The starting design was a 66-residue, four-helix minibinder set against an S-adenosyl-L-methionine-dependent methyltransferase from Mesorhizobium. All structures and outcomes here came from computation, with nothing measured by experiment.

Target: MEDAKPSRTALGVARMRALHQFSQQAALFRDPYASAILGDAAPTVQELEQEDERSRRMRLFVAARARLAEDWLAAAVHRGVQQVVVLGAGLDTFSLRNPYPDVAVFEVDHPATQAWKRKCIADAGLAEPRATMFVPVNFERQRPADELASAGLRQTEPSFFIWLGVVPYLSQDAIFSTLSWIAGMPGSEVVFDYSEPAENRDAAGQAALSFHAARVAAAGEPWISFFVPAALAQSLRELGFDEIEDLESSDIAGRFSRTPPKAETRNSGGHILRARRST

Starting binder: DDEFEEFAKEMDELLEKLENGDEDAKDDIKMLIMYLEFVEFDDDFFDTLEEDPLTDDELEDEKKDF

This is the structural model for those sequences.
Amino acid sequence: MEDAKPSRTALGVARMRALHQFSQQAALFRDPYASAILGDAAPTVQELEQEDERSRRMRLFVAARARLAEDWLAAAVHRGVQQVVVLGAGLDTFSLRNPYPDVAVFEVDHPATQAWKRKCIADAGLAEPRATMFVPVNFERQRPADELASAGLRQTEPSFFIWLGVVPYLSQDAIFSTLSWIAGMPGSEVVFDYSEPAENRDAAGQAALSFHAARVAAAGEPWISFFVPAALAQSLRELGFDEIEDLESSDIAGRFSRTPPKAETRNSGGHILRARRST
Amino acid sequence: DDEFEEFAKEMDELLEKLENGDEDAKDDIKMLIMYLEFVEFDDDFFDTLEEDPLTDDELEDEKKDF
């Protein structure tokens, strides 16, 4: 039986980060460890040259999402944050590239994915990441908050939580349990991505989402959560988050390009949000 | 529109595999769900990132004093 079998989702996202490094837009998110951590699974420049439109869009989105989270992390470190928690770390390389000598990293992931990541690091001949705690969590049996506390996360000090590519696959109860725990730590901040619900999309999107979400839910895999932006912001404020920055596609593009995008119709799909409890 | 039709067809195929015991379909479904997060992003989002990106120097100018 394969004990350290990789999450194919984590592999796919990691390959997109590595492929991005060959592109003319590499400056958006530079990651010198992206290919190395993948070893034989690393993509080639020929794969970029043969990229179809969906793959291009996924790669650019993944790069923009990662860059935005690490820009917000840099701001948090400037404010004095010394603990970073990567929830659902997969093959994320921040711990290997951490430029902040006073910042500890806690990586949370399923034991199998985390064991696989640690093997990837070893096989690539990479140094073990500095100041990093690997915190294995079986999400069916354990809570991340409990395991982080046991691993030495200092809950009386602020932490920056990176929670990318995870929230859409969690129940609302799981999401808000974690957010409530984060909000209980003064100065703490979380970055996550989410999608708006079907009723906010065009007619084709509504039909596709409604039918397929019901079948996915009936099959028990995977779980999909959606949020209305105003209602989510209200819920976050009720939990104690008093700084909320919720970016849709035009906001994200405007941060990383010289020419502002056309603002004709509000995009009703994905968002990248940070929420901070300042006091 | 063609993007949602392809999405629906792919999701139907993956759900059938999962219902027939193919557990590998779970991760494929998750990847397709990630696509759903940005499928309605305007072409302007992607074109802007490619056609007029900030340079390394422009992205780092505010960190120049480090």

The binder's first helix lay along target residues 204 to 215, while its second reached target Thr9, Met58, Phe61 and Tyr169. The third set Phe45 and Phe46 against target Ile252 and Leu60, respectively, and the fourth approached target Phe256. Acidic binder residues paired with target arginines throughout. Each mutant was compared with the best design so far, called the template.

## Mutant 1

D44E lengthened an aspartate in the binder's third helix that rested against target Lys262. The mutation was predicted to improve binding, and this mutant became the template. Glu44 kept the same partner, while binder Lys63 gained a salt bridge to target Asp71. Longer reach may suit a flexible lysine neighbour, though the local contacts did not explain the gain.

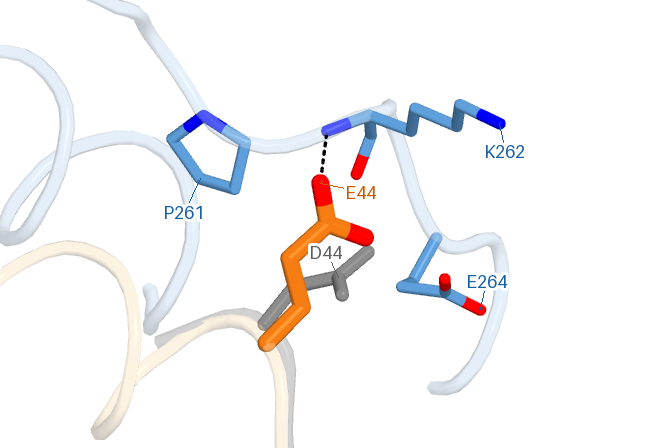
D44E near target Pro261, Lys262 and Glu264, with the old side chain gray, the new one orange and target residues blue. Each close-up shows one of several predicted models, with close polar atoms joined by dashes; the discussion ignores those that don't recur across predictions.

## Mutant 2

E10N and D43L replaced binder acids paired with target Arg54 and Arg57. M31L altered a contact with target Thr9, and E37D shortened a glutamate touching target Phe61, Arg65 and Asp193. Our calculations indicated that the set strongly disfavored complex formation. No reliable pose emerged. Lost charge pairing was a plausible cause, but no single mutation could be blamed.

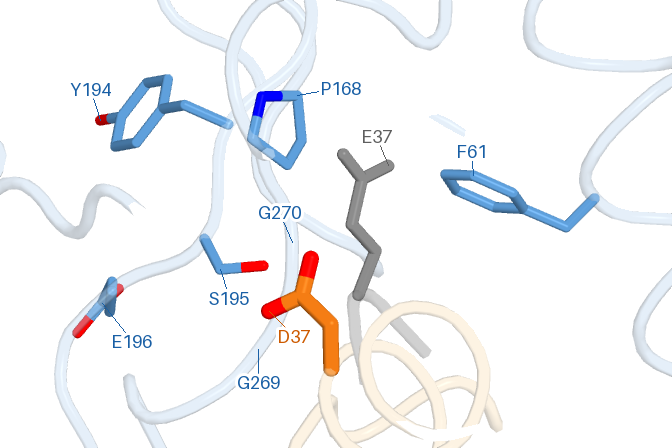
E37D superposed on the template's pose, near target Phe61, Tyr194, Ser195 and Gly270.

## Mutant 3

I33V, E40D, F45W and E58K came together. Binder Ile33 had touched target Tyr169 and Ile224, and Phe45 target Ser249, Ile252 and Ala253; binder Glu40 and Glu58 had paired with target Arg201 and Arg258. The template was predicted to remain the better binder. The pose shifted, and although Val33 kept its partners, Trp45 left target Ile252. Binder Asp40 hydrogen-bonded to target Ser249, and Lys58 paired with target Asp71 but sat near Arg67. Losing both original arginine pairings may have contributed.

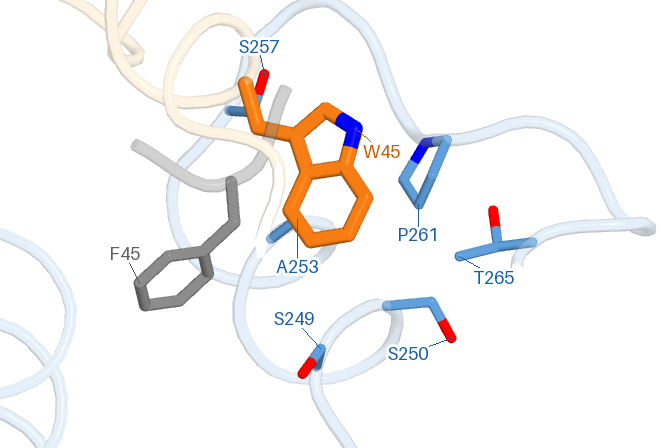
F45W near target Ser249, Ala253 and Pro261, with the template superposed on the mutant's pose.

## Mutant 4

D1W changed the binder's first residue, which had no steady target contact, and F45W enlarged the ring beside target Ile252. With both, the complex was expected to form less readily. Trp1 found no lasting partner, while Trp45 again left target Ile252, this time spreading toward Pro261 and Arg266. That suggested the indole was too bulky for the phenylalanine's niche, although it was never tested alone.

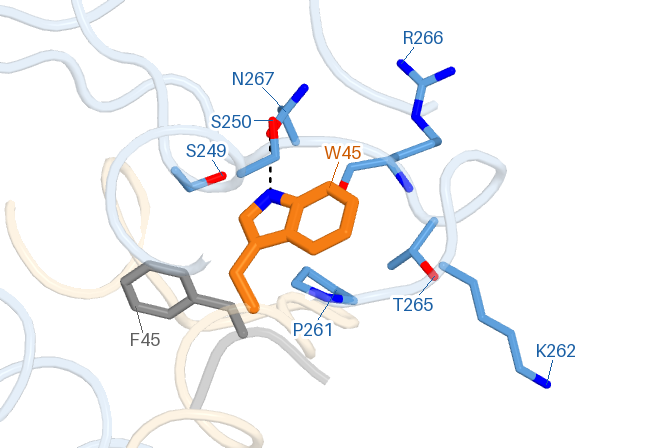
F45W among target Ser249, Pro261, Thr265 and Arg266.

## Mutant 5

F46V removed a ring in the binder's third helix that lay against target Arg57 and Leu60. Checked in silico, it looked like a downgrade. Val46 kept both partners and added target Arg56, but binder Asp47 lost its salt bridge to that arginine. A short, branched side chain probably covered this surface less well than a flat ring.

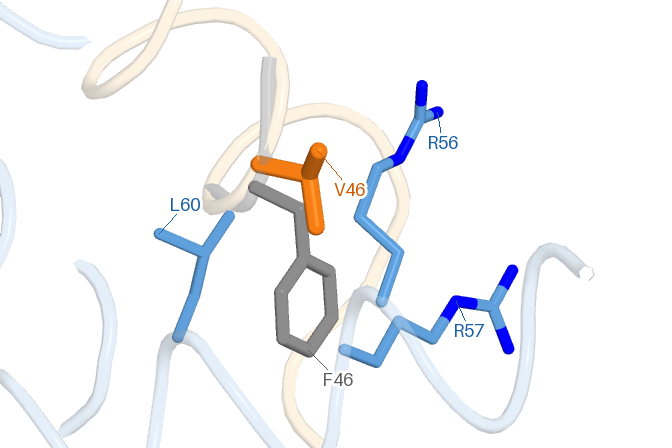
F46V beside target Arg56, Arg57 and Leu60.

## Mutant 6

K30I and I33W changed two second-helix binder residues that touched target Tyr169, with Ile33 also meeting target Ile224. Upon these mutations, the modelled complex formed less readily. Ile30 stayed against the tyrosine but lost the backbone hydrogen bond to it. Trp33 turned to target His212, Ala213 and Phe226, and the binder's first helix shed contacts, perhaps crowded by the indole.

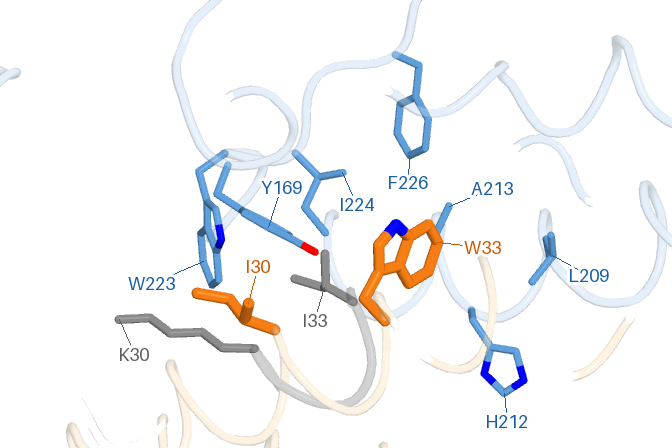
I33W and K30I near target Tyr169, His212, Ile224 and Phe226.

## Mutant 7

L32A trimmed a binder leucine that grazed target Arg54, and E40P replaced the loop glutamate paired with target Arg201. The pair was predicted to weaken binding. Ala32 made no steady contact, and Pro40 rested on target Ser268. Proline cannot form a salt bridge and restricts the backbone, either of which could have mattered, as could the smaller residue 32.

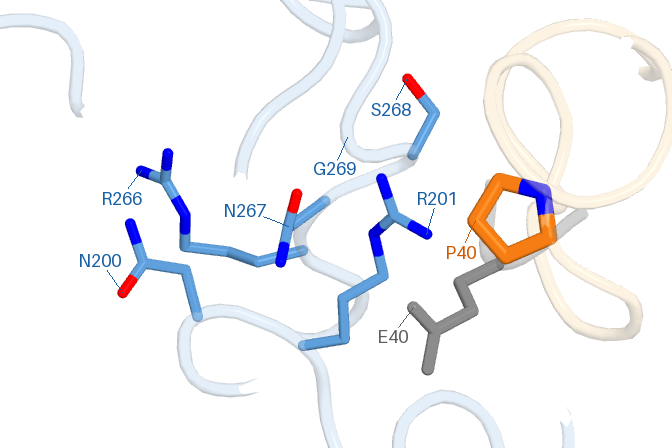
E40P near target Arg201, Asn267 and Ser268.

## Mutant 8

I29V shortened a binder residue at the fringe of target Val216, while F38L removed a ring lying on target Arg57, Met58 and Phe61. The calculations indicated that this disfavored the complex. Both replacements kept their predecessors' partners, so the contacts offered little explanation. Leucine may simply have filled the space beside target Phe61 less fully.

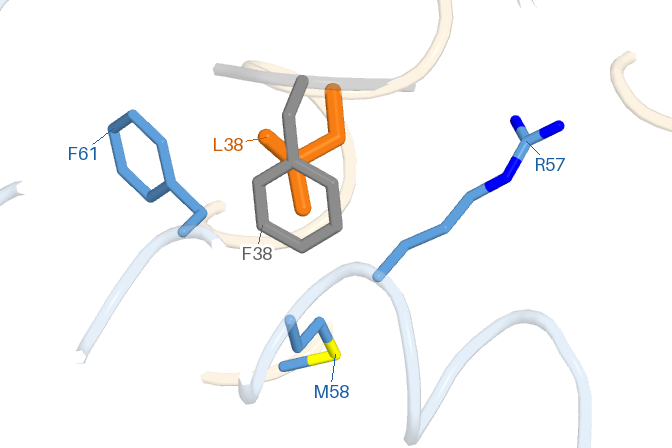
F38L against target Arg57, Met58 and Phe61.

## Mutant 9

L32F enlarged the binder leucine that only brushed target Arg54. The template was expected to outperform this mutant. Phe32 hardly reached the arginine either, and distant binder Lys63 lost its salt bridge to target Asp71. Since alanine had also appeared in a weaker-scoring mutant, leucine might support the binder's own packing, but the local contacts gave no answer.

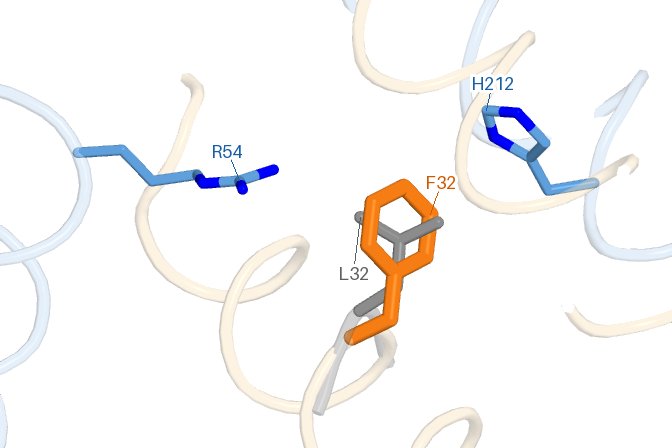
L32F near target Arg54 and His212.

## Mutant 10

E10Q, E40K and E44R replaced binder glutamates that met target Arg54, Arg201 and Lys262, respectively. F41N removed a ring packed on target Phe61, Ser249 and Gly270. With all four, the complex was predicted to form far less readily. No dependable pose was found. Putting positive charges near basic residues while removing a hydrophobic contact could account for that, though the effects were inseparable.

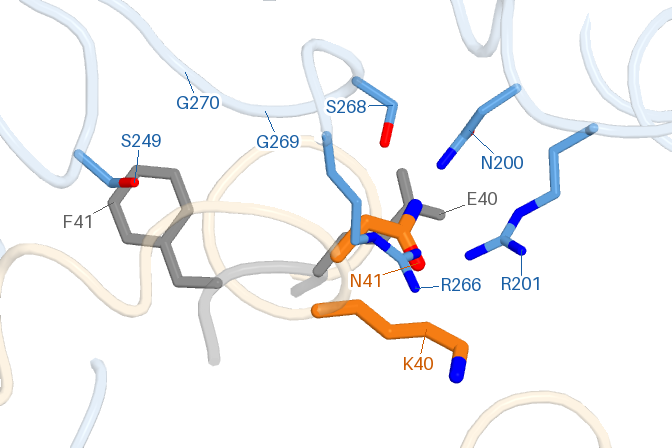
F41N and E40K superposed on the template's pose, near target Arg201, Ser249 and Gly270.

## Mutant 11

F41A alone removed that same binder ring from target Phe61, Ser249 and Gly270. In silico, this looked like a step down. Ala41 touched only target Ser268, and nearby binder Glu37 lost its packing on target Phe61 and Asp193. The ring probably both filled space and steadied its neighbours.

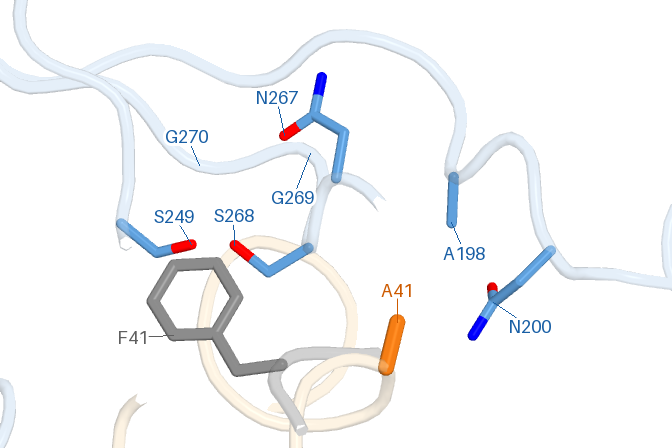
F41A near target Ser249, Ser268 and Gly270.

## Mutant 12

I33L, E37F, D52H and E62K were combined. Binder Ile33 had touched target Tyr169 and Ile224, and Glu37 had paired with target Arg65 while lying close to acidic Asp193. Binder Asp52 had held target Arg258 and Thr259, whereas Glu62 scarcely reached target Arg255. Upon these mutations, the modelled complex formed more readily, and the mutant became the template.

The pose shifted. Binder Phe37 settled against target Ser195, Leu209 and Phe226, and Leu33 against target Trp223 and Ile224. Binder His52 kept a backbone hydrogen bond to target Arg258, while Lys62 bonded to the backbone of target Gly254 and Ser257. Exchanging a like-charge encounter for hydrophobic packing at position 37 was an attractive explanation, but no mutant isolated it.

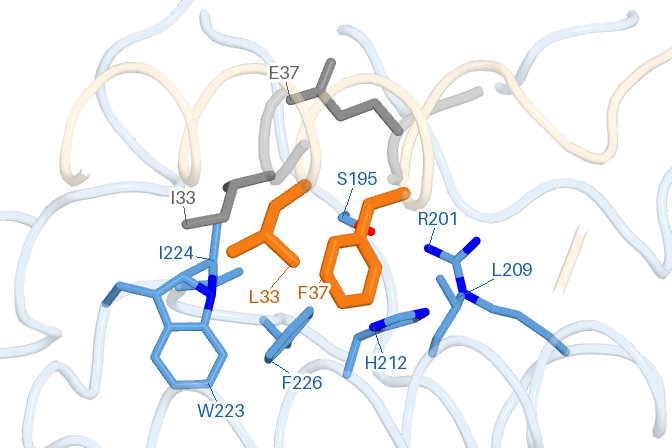
E37F and I33L among target Ser195, Leu209, Trp223, Ile224 and Phe226.

## Mutant 13

F7D replaced a first-helix binder ring that now rested on target Arg54. Predicted binding was about the same, and the template was retained. Asp7 only skimmed target Arg54 and His212, suggesting that this peripheral position contributed little.

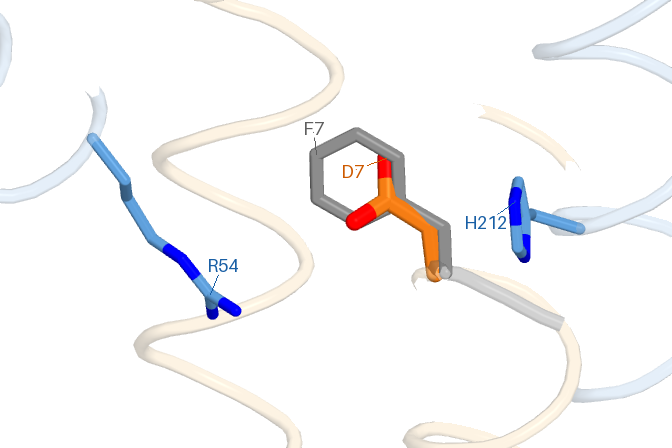
F7D near target Arg54 and His212.

## Mutant 14

E40K reversed the charge of a binder residue that by now only grazed target Arg57, and K63R replaced a lysine resting on target Asp71. Our calculations indicated that the pair favored complex formation, making this the template. Binder Lys40 made a backbone hydrogen bond to target Arg57. Binder Arg63 formed a salt bridge to target Asp71 and packed on Ala74, despite the nearby positive charge of Arg67. Either mutation could have helped. Unlike in mutant 10, position 40 had no salt bridge to lose, which may explain why lysine was tolerated.

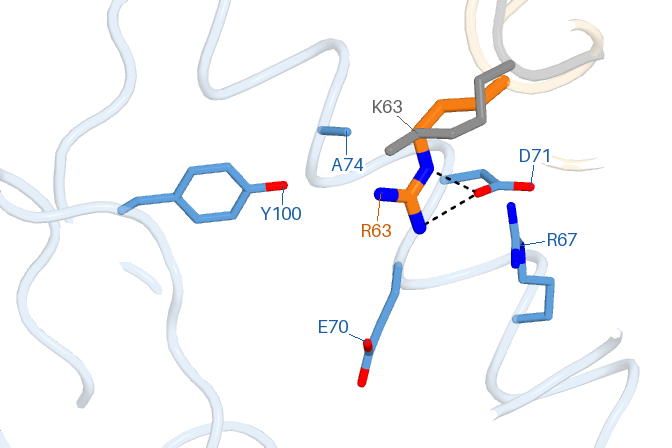
K63R near target Arg67, Asp71 and Ala74.

## Mutant 15

F7Q changed a marginal binder contact, and E10L removed the acid paired with target Arg54. L33E replaced a leucine on target Val216 and Trp223, and F66Q a ring on target Leu68, Asp71, Trp72 and Arg255. The template was predicted to be the stronger binder. Binder Gln7 and Leu10 hardly touched the target, Glu33 lay against target Trp223 and Ile224, and Gln66 kept only target Arg255. A charge in greasy surroundings, lost ring packing and the missing salt bridge were all plausible costs.

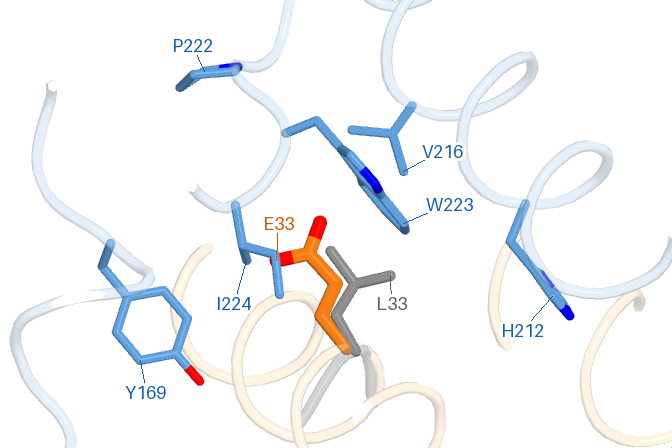
L33E near target Val216, Trp223 and Ile224.

## Mutant 16

T48L enlarged a third-helix binder threonine touching target Ala253. With it, the complex was expected to form about as readily, so the template stood. Leu48 added packing on target Thr259 and Pro261, but binder His52 and Lys62 lost hydrogen bonds nearby, perhaps cancelling the benefit.

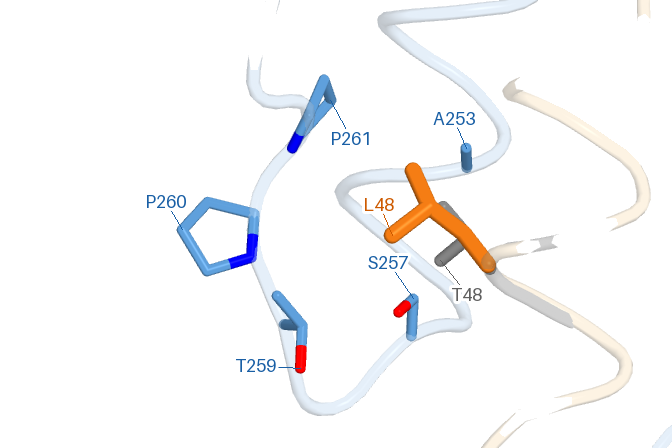
T48L near target Ala253, Thr259 and Pro261.

## What the predictions favored

The best design was mutant 14, carrying I33L, E37F, E40K, D44E, D52H, E62K and K63R. Its interface was modelled with confidence, and it was predicted to bind far better than the start.

Final binder: DDEFEEFAKEMDELLEKLENGDEDAKDDIKMLLMYLFFVKFDDEFFDTLEEHPLTDDELEDKRKDF

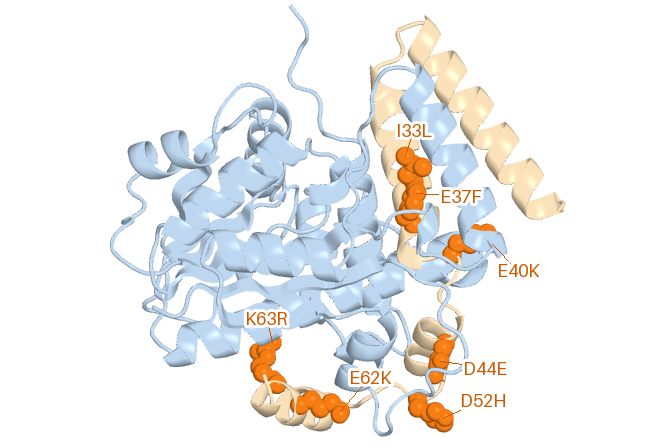
The final complex, with the target pale blue, the binder pale orange and side chains differing from the start as orange spheres.

The predictions favored a hydrophobic centre rich in phenylalanine. In the final pose, binder Phe37 and Phe41 met target Leu209, Phe38 and Phe46 met target Phe61, and Phe45 met target Ile252. Binder Leu33 suited target Val216 and Trp223, while Phe66 covered target Leu68 and Trp72. Single mutations supported the ring at 46 and, in the earlier pose, at 41; the others rested on combined changes.

Around that centre, the models favored binder acids at 10, 43 and 44, facing target Arg54, Arg57 and Lys262, and basic residues at 62 and 63 for the target backbone near Ser257 and for Asp71. Binder positions 7 and 48 tolerated the replacements tried singly. The predictions argued against shrinking the central rings, placing tryptophan at 33 or 45, putting a charge at 33, replacing Leu32, or stripping several acids from this arginine-rich surface at once.